The helical face of this DUF4219 domain-containing protein from Puccinia triticina poses a mixed chemical problem: exposed leucine, valine and aromatic side chains lie among charged and polar ones. A binder has to cover the greasy patches while leaving the polar groups with water or a partner. The starting design is a 63-residue minibinder that lays two helices across the site.

Target sequence: MAGTRQTPAAASSSATASSTTATSEERDLFKCPTFDEKNFPIWQRKVKTYLAVKSLMKCIEEPLTPNASEQTKLEYVQAAAIISGHIKDDIYNHIIMDENFNDAFALWKELKGE

Starting binder: NDEEDEEEDANLARNVRIAAENAAFVLKVAPGDPELMMQVLAPFAPSIERYIRRQAKKAAKQQ

Modelled complex:
Amino acid sequence: MAGTRQTPAAASSSATASSTTATSEERDLFKCPTFDEKNFPIWQRKVKTYLAVKSLMKCIEEPLTPNASEQTKLEYVQAAAIISGHIKDDIYNHIIMDENFNDAFALWKELKGE
Amino acid sequence: NDEEDEEEDANLARNVRIAAENAAFVLKVAPGDPELMMQVLAPFAPSIERYIRRQAKKAAKQQ
């Protein structure tokens, strides 16, 4: 209990301040940059790399067909969730709709078309 | 405050519904994959927490 003057978690580590800010604004699963309009080329490349690691690149390259298997639809849902986790809340609320929340291709196209 | 809360509540409710639909789909197709469940829900966690907190606050005010 030494260092009692800095009782609020300051006794733990210097990463606490970064962790606090990162927790609020880094809702990203892997700390990729959050999409905003000025970092789009970098954001796009990093999100694509993440999708490729998960073997989900097809979900942003090919449209989801209405008769796709449930397993395929789940892959599109997973990819859509990954993409959604890398969007600022303000942008997310504008972009996410009933038509695209479970369809990574539609969501990605909306983000690119801006 | 109440103006902002009402629009925020609508956005939160939609996001909770989306999370629930995605979670139900994961349970249907891949029930033994908790990491996938976590990944699908993670983007909505702040919205779910805020929605629940707001509903608890409303319930407390009724008393």
């Amino acid at each position: 209990m030494a260092g009692t003057r800095q009782t609020p978690a300051a006794a733990s580590s210097s990463a606490t301040a970064s962790s606090t800010t990162a927790t609020s604004e880094e809702r990203d699963l892997f700390k990729c940059p959050t999409f905003d309009e000025k970092n789009f080329p970098i954001w796009q490349r990093k999100v694509k790399t993440y999708l490729a690691v998960k073997s989900l690149m097809k979900c942003i390259e090919e449209p989801l067909t209405p008769n796709a298997s449930e397993q395929t639809k789940l892959e599109y849902v997973q990819a859509a969730a990954i993409i959604s986790g890398h969007i600022k809340d303000d942008i997310y609320n504008h972009i996410i709709m009933d038509e695209n929340f479970n369809d990574a291709f539609a969501l990605w196209k909306e983000l690119k078309g801006e | 405050n109440d103006e902002e809360d009402e629009e925020e509540d609508a956005n939160l409710a939609r996001n909770v519904r989306i999370a629930a639909e995605n979670a139900a789909f994961v349970l249907k197709v891949a029930p033994g994959d908790p990491e996938l469940m976590m990944q699908v829900l993670a983007p909505f966690a702040p919205s779910i927490e805020r929605y629940i907190r707001r509903q608890a606050k409303k319930a407390a005010k009724q008393q």

All structures and binding effects here are model predictions, and experiments might show otherwise. Each variant is built on the best design so far, called the reference. Below, residues numbered 50 or higher belong to the target, and lower ones to the binder.

Versus the starting design, Ile18→His with Phe25→Leu is predicted to bind better. Both sit on the first helix. His18 keeps the isoleucine's contact with target Phe101, reaches Met97 and adds a hydrogen bond to Asp98, which a hydrocarbon cannot make. The smaller Leu25 retains Lys73 and Leu74 but gives up Glu70 and Val77, and binder Arg14 loses its bond to the Asn93 backbone. The new polar contact may outweigh these losses, though neither swap is tested alone. This variant becomes the reference.

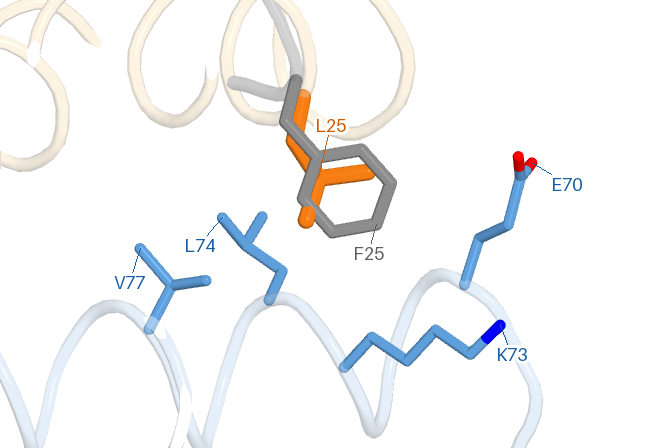
Phe25→Leu beside target Glu70, Lys73, Leu74 and Val77, with the old side chain gray, the new one orange and target residues blue. Here and below, any dashes link polar atoms that lie close in one sampled model; the discussion ignores those that don't recur across predictions.

Val29→Asn with Gln39→Phe has an unfavorable predicted effect on binding. Asn29 keeps only Glu70, losing the valine's contacts with Gln71 and Leu74. On the second helix, Phe39 rests against Tyr50, Gln78 and Ile82 but cannot replace the glutamine's hydrogen bonds to the first two. Either loss could be responsible.

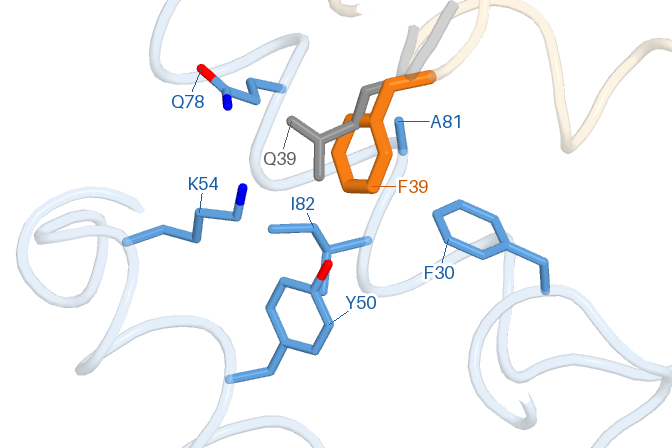
Gln39→Phe among target Tyr50, Lys54, Gln78 and Ile82.

Against the reference, Leu25→Gln with Val40→Asp is computed to be far weaker. The variant cannot be placed reliably, so its contacts are unknown. Leu25 had covered Lys73 and Leu74, and Val40 had met Val77. Polar replacements, especially a carboxylate stripped of water, probably suit that greasy stretch poorly.

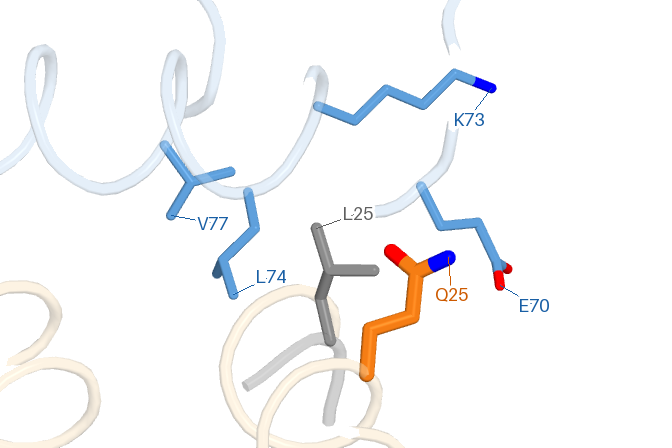
Leu25→Gln laid onto the earlier pose, near target Lys73 and Leu74.

Predicted binding strength for Val26→Trp with Val40→Asp is far lower than for the reference. The valines had touched Leu74 and Val77 respectively, and no dependable arrangement emerges without them. Asp40 is suspect for a second time, but the bulky tryptophan could also be at fault.

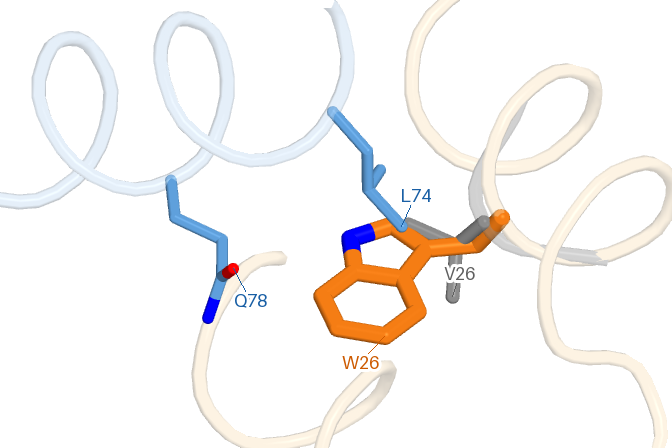
Val26→Trp with target Leu74 and Gln78.

Versus the reference, the combination of His18→Gln, Leu36→Thr and Phe44→Ser is expected to bind far worse. Its placement is uncertain. The swaps remove the ring that joined Asp98 and Phe101, shorten the side chain lying against Leu74 and Gln78, and delete a phenyl group that grazed Tyr92. Together they may strip away too much packing surface.

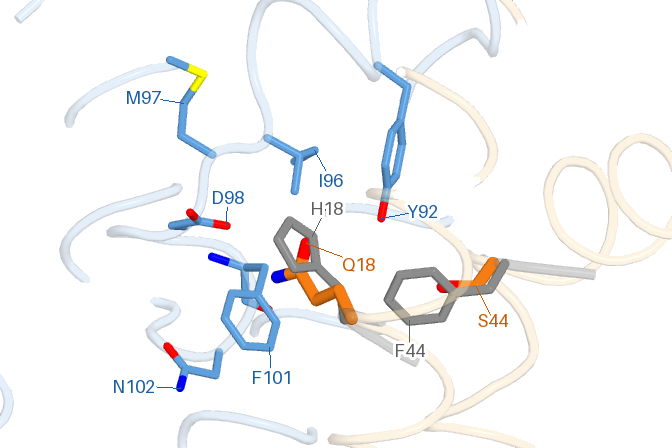
His18→Gln and Phe44→Ser laid onto the earlier pose, near target Tyr92, Asp98 and Phe101.

The modelled effect of Glu21→Ile, Gln39→Glu and Pro43→His is favorable for binding. Ile21 meets Phe101 as the glutamate did, now with a wholly nonpolar side chain. Glu39 preserves the hydrogen bonds to Tyr50 and Gln78, and its charge adds a salt bridge to Lys54. His43 keeps the proline's footprint on Ala81, Ser84 and Gly85 and extends it to Tyr92. Elsewhere, binder Arg14 gains a bond to Asn93 and contact with Ile96, while Asn15 loosens from Tyr92. Any of the three swaps could contribute, and all are carried forward.

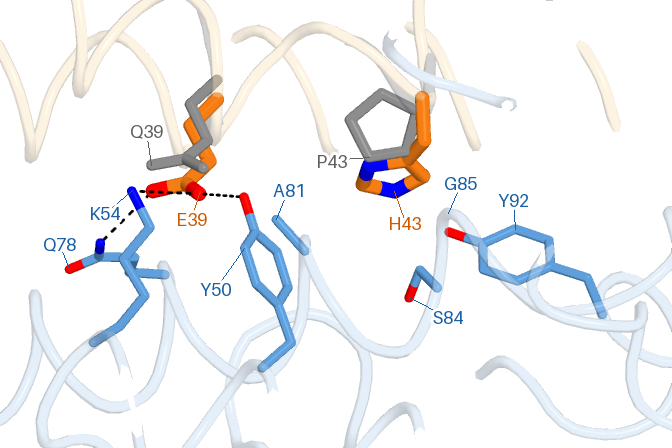
Gln39→Glu and Pro43→His near target Tyr50, Lys54, Gln78 and Tyr92, with the old binder laid onto the new pose.

His18→Tyr with Val26→Ile comes out weaker than the new reference in the prediction. Tyr18 keeps Phe101, adds Ile96 and bonds to both the side chain and backbone of Asp98, while Ile26 sits more firmly on Leu74. Binder Arg14 switches to backbone partners and His43 leaves Ala81, but the contacts do not clearly explain the decline.

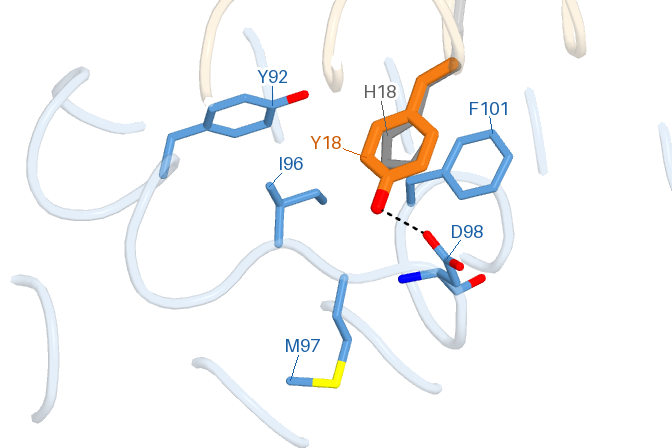
His18→Tyr among target Ile96, Asp98 and Phe101.

With Leu25→Val and Val29→Leu, computed binding strength falls far below that of the reference. The shorter Val25 loses Lys73 and only brushes Leu74, and Leu29 loses Gln71 despite its extra carbon. Binder Arg14 also lets go of Asn93 and Ile96. Both swaps preserve hydrophobicity, so reach and shape appear to matter here.

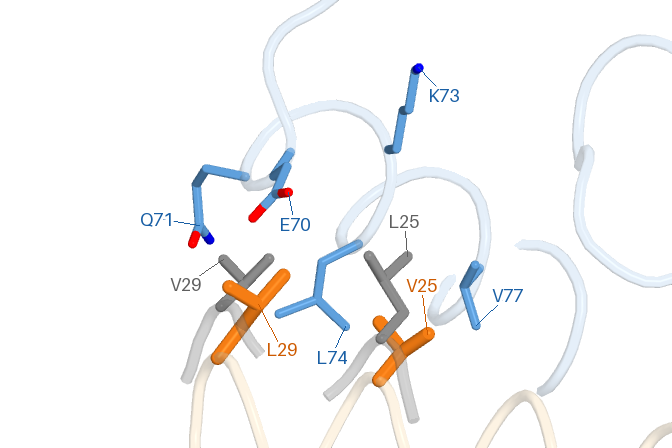
Leu25→Val and Val29→Leu facing target Glu70, Gln71, Lys73 and Leu74.

Compared with the reference, His18→Ile with Glu39→Asp is predicted to bind far worse. There is no trustworthy structure to inspect. Isoleucine cannot make the histidine's hydrogen bond to Asp98, and aspartate, one methylene shorter than glutamate, may struggle to reach Tyr50, Lys54 and Gln78 together.

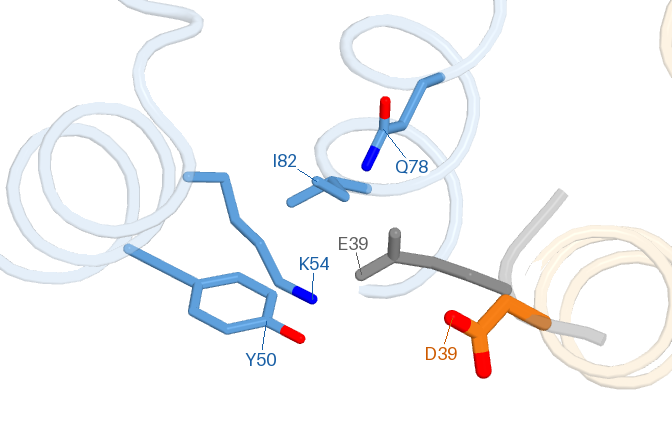
Glu39→Asp laid onto the earlier pose, near target Tyr50, Lys54, Gln78 and Ile82.

Arg14→Met, Asn15→Ile and Asn22→Leu together are strongly unfavorable for modelled binding. Met14 touches Tyr92 and Asn93 but lacks the arginine's hydrogen bond. Ile15 meets Asp89 and Tyr92, and Leu22 adds Asn102 to its contacts with Val77 and Phe101. The binder shifts, however, and its Lys28 loses the salt bridge to Glu70. New packing at one end of the helix seems to come at the other end's expense.

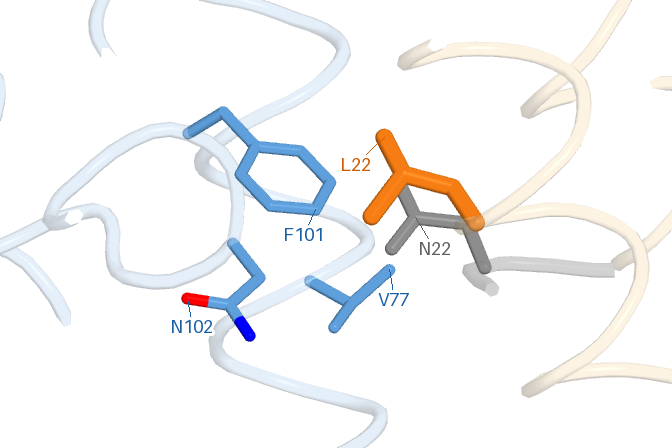
Asn22→Leu with target Val77, Phe101 and Asn102.

Set against the reference, Asn15→Asp, Ile21→Glu and Lys28→Ile give far weaker predicted binding. The complex is poorly defined. Ile28 cannot pair with Glu70 as lysine did, and the other swaps put negative charges at positions that faced Tyr92 and Phe101. Glu21 was tolerated in earlier designs, so it is unlikely to be the whole explanation.

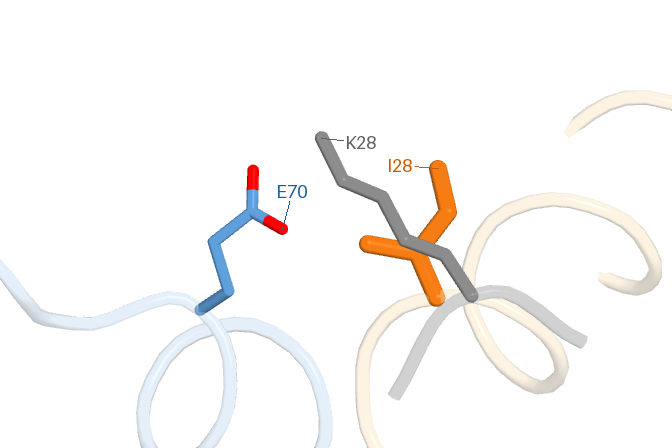
Lys28→Ile laid onto the earlier pose, beside target Glu70.

Expected binding strength for Phe44→Tyr with Ala45→Met is higher than for the reference. Tyr44 grazes Phe101 as well as Tyr92, position 45 has no consistent target contact before or after, and binder Val40 loses Gln78. These contacts do not account for the gain. Both swaps pass into the reference.

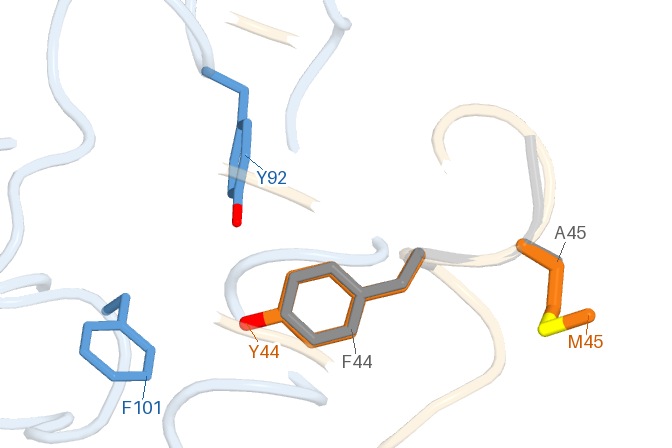
Phe44→Tyr and Ala45→Met with target Tyr92 and Phe101, the old binder laid onto the new pose.

Versus this reference, a variant with Asn11→Ile, Leu25→Glu and Leu36→Thr is computed to bind far worse. Ile11 still meets Asn93, and Thr36 still meets Leu74 and Gln78. Glu25 keeps Leu74 but loses Lys73 and brings its negative charge close to Glu70. Repulsion is a plausible cost, and a new hydrogen bond from binder Tyr44 to Tyr92 does not rescue the variant.

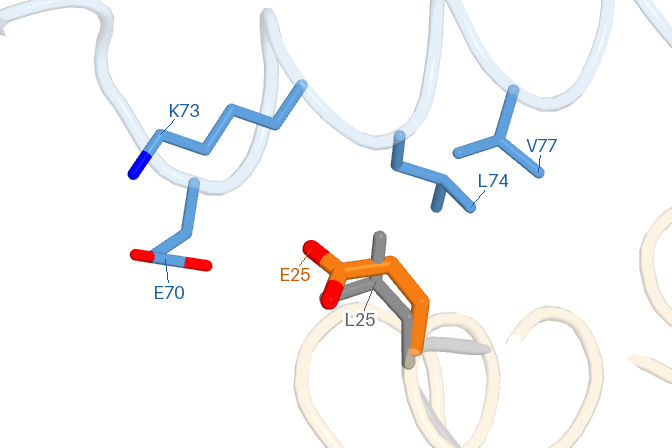
Leu25→Glu beside target Glu70, Lys73, Leu74 and Val77.

The predicted effect of Lys28→Gln with Val40→Leu is strongly unfavorable. Neutral Gln28 gives up the salt bridge and only skims Glu70. Leu40 trades the valine's packing against Val77 for glancing contacts with Val77 and Ala81, suggesting that a longer side chain fits less well. Binder Arg14 also loses Ile96.

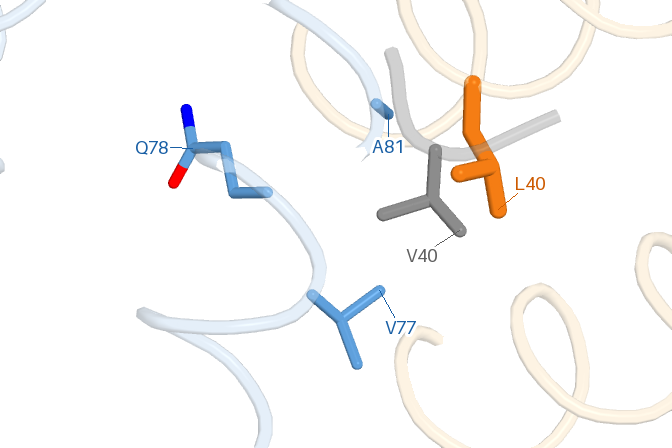
Val40→Leu near target Val77, Gln78 and Ala81.

Next to the reference, the Asn11→Gln, Val26→Leu and Lys28→Arg variant is modelled as far weaker. It has no reliable placement. Each swap keeps the chemical class but lengthens a side chain, opposite Asn93, Leu74 and Glu70 respectively, so at least one of these sites may be sensitive to geometry.

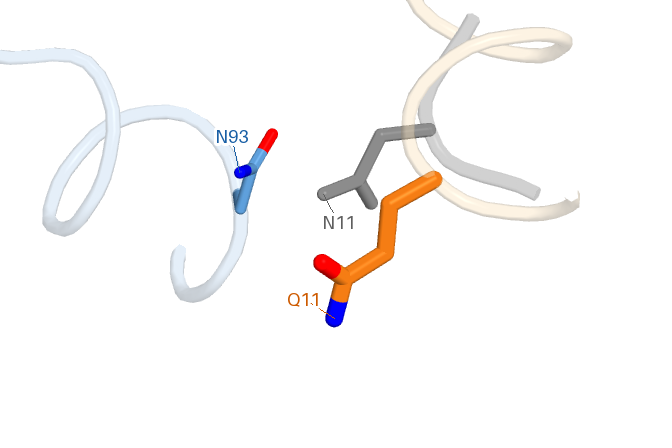
Asn11→Gln beside target Asn93.

Computed binding strength with Glu7→Arg, Asn11→Glu and Ile21→Val is far lower than for the reference. Position 7 makes no lasting target contact either way, Glu11 still touches Asn93, and Val21 still touches Phe101. The contacts leave this large drop unexplained.

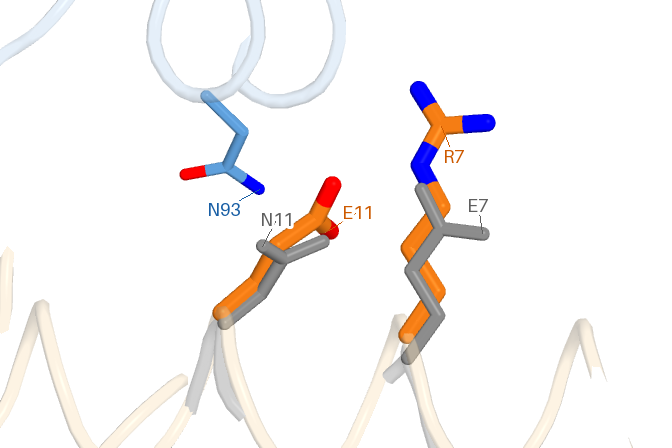
Asn11→Glu and Glu7→Arg with target Asn93, the old binder laid onto the new pose.

Versus the reference, Asn22→Gln with Val26→Ala is predicted to bind far worse. The new contacts cannot be read with confidence. Asn22 had fitted against Val77 and Phe101, where a longer amide might be crowded, and alanine offers Leu74 less surface than valine did.

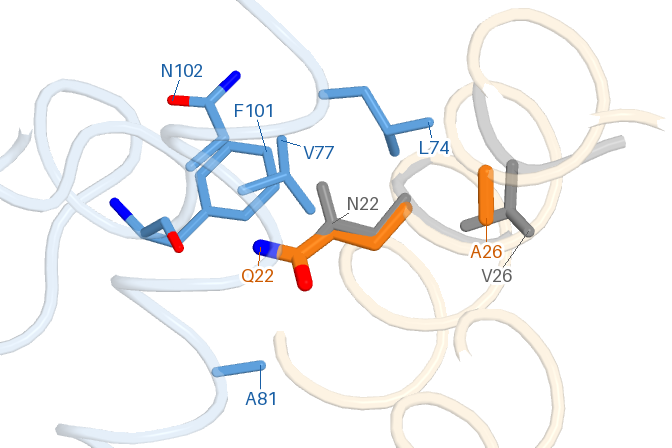
Asn22→Gln and Val26→Ala laid onto the earlier pose, near target Leu74, Val77 and Phe101.

The best design overall carries Ile18→His, Glu21→Ile, Phe25→Leu, Gln39→Glu, Pro43→His, Phe44→Tyr and Ala45→Met. It is predicted to bind far better than the start, with a confidently modelled interface.

Final binder: NDEEDEEEDANLARNVRHAAINAALVLKVAPGDPELMMEVLAHYMPSIERYIRRQAKKAAKQQ

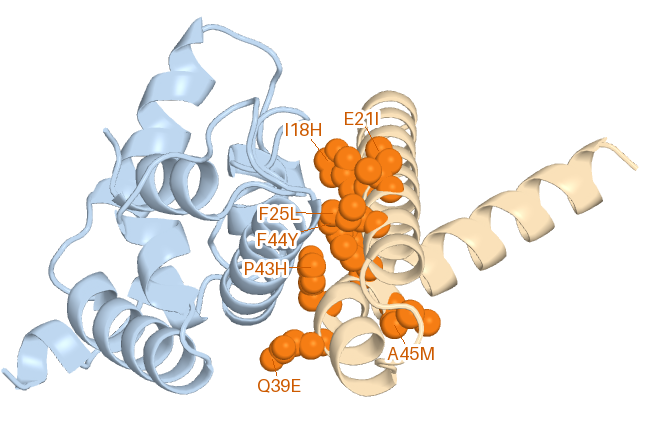
The final complex, with the target pale blue, the binder pale orange and side chains that differ from the start as orange spheres.

Because the swaps came in groups, preferences at single positions remain inferences. The predictions favor modestly sized aliphatic side chains over target Leu74 and Val77, supplied by binder Leu25, Val26, Val29, Leu36 and Val40. Around target Phe101 they favor Ile21, the compact Asn22, and His18, which can both pack and hydrogen-bond to Asp98. His43 covers the small residues at Ala81, Ser84 and Gly85 and bonds to Tyr92, while Tyr44 and Met45 are favored as a pair for no evident reason.

Around this core, the predictions favor matched polar partners: binder Arg14 with Asn93, Arg17 with Asp98, Lys28 with Glu70, and a glutamate at 39 that reaches Tyr50, Lys54 and Gln78. They disfavor variants that put polar or acidic groups over the greasy patch, remove the positive charge facing Glu70, or resize the aliphatic side chains that already fit.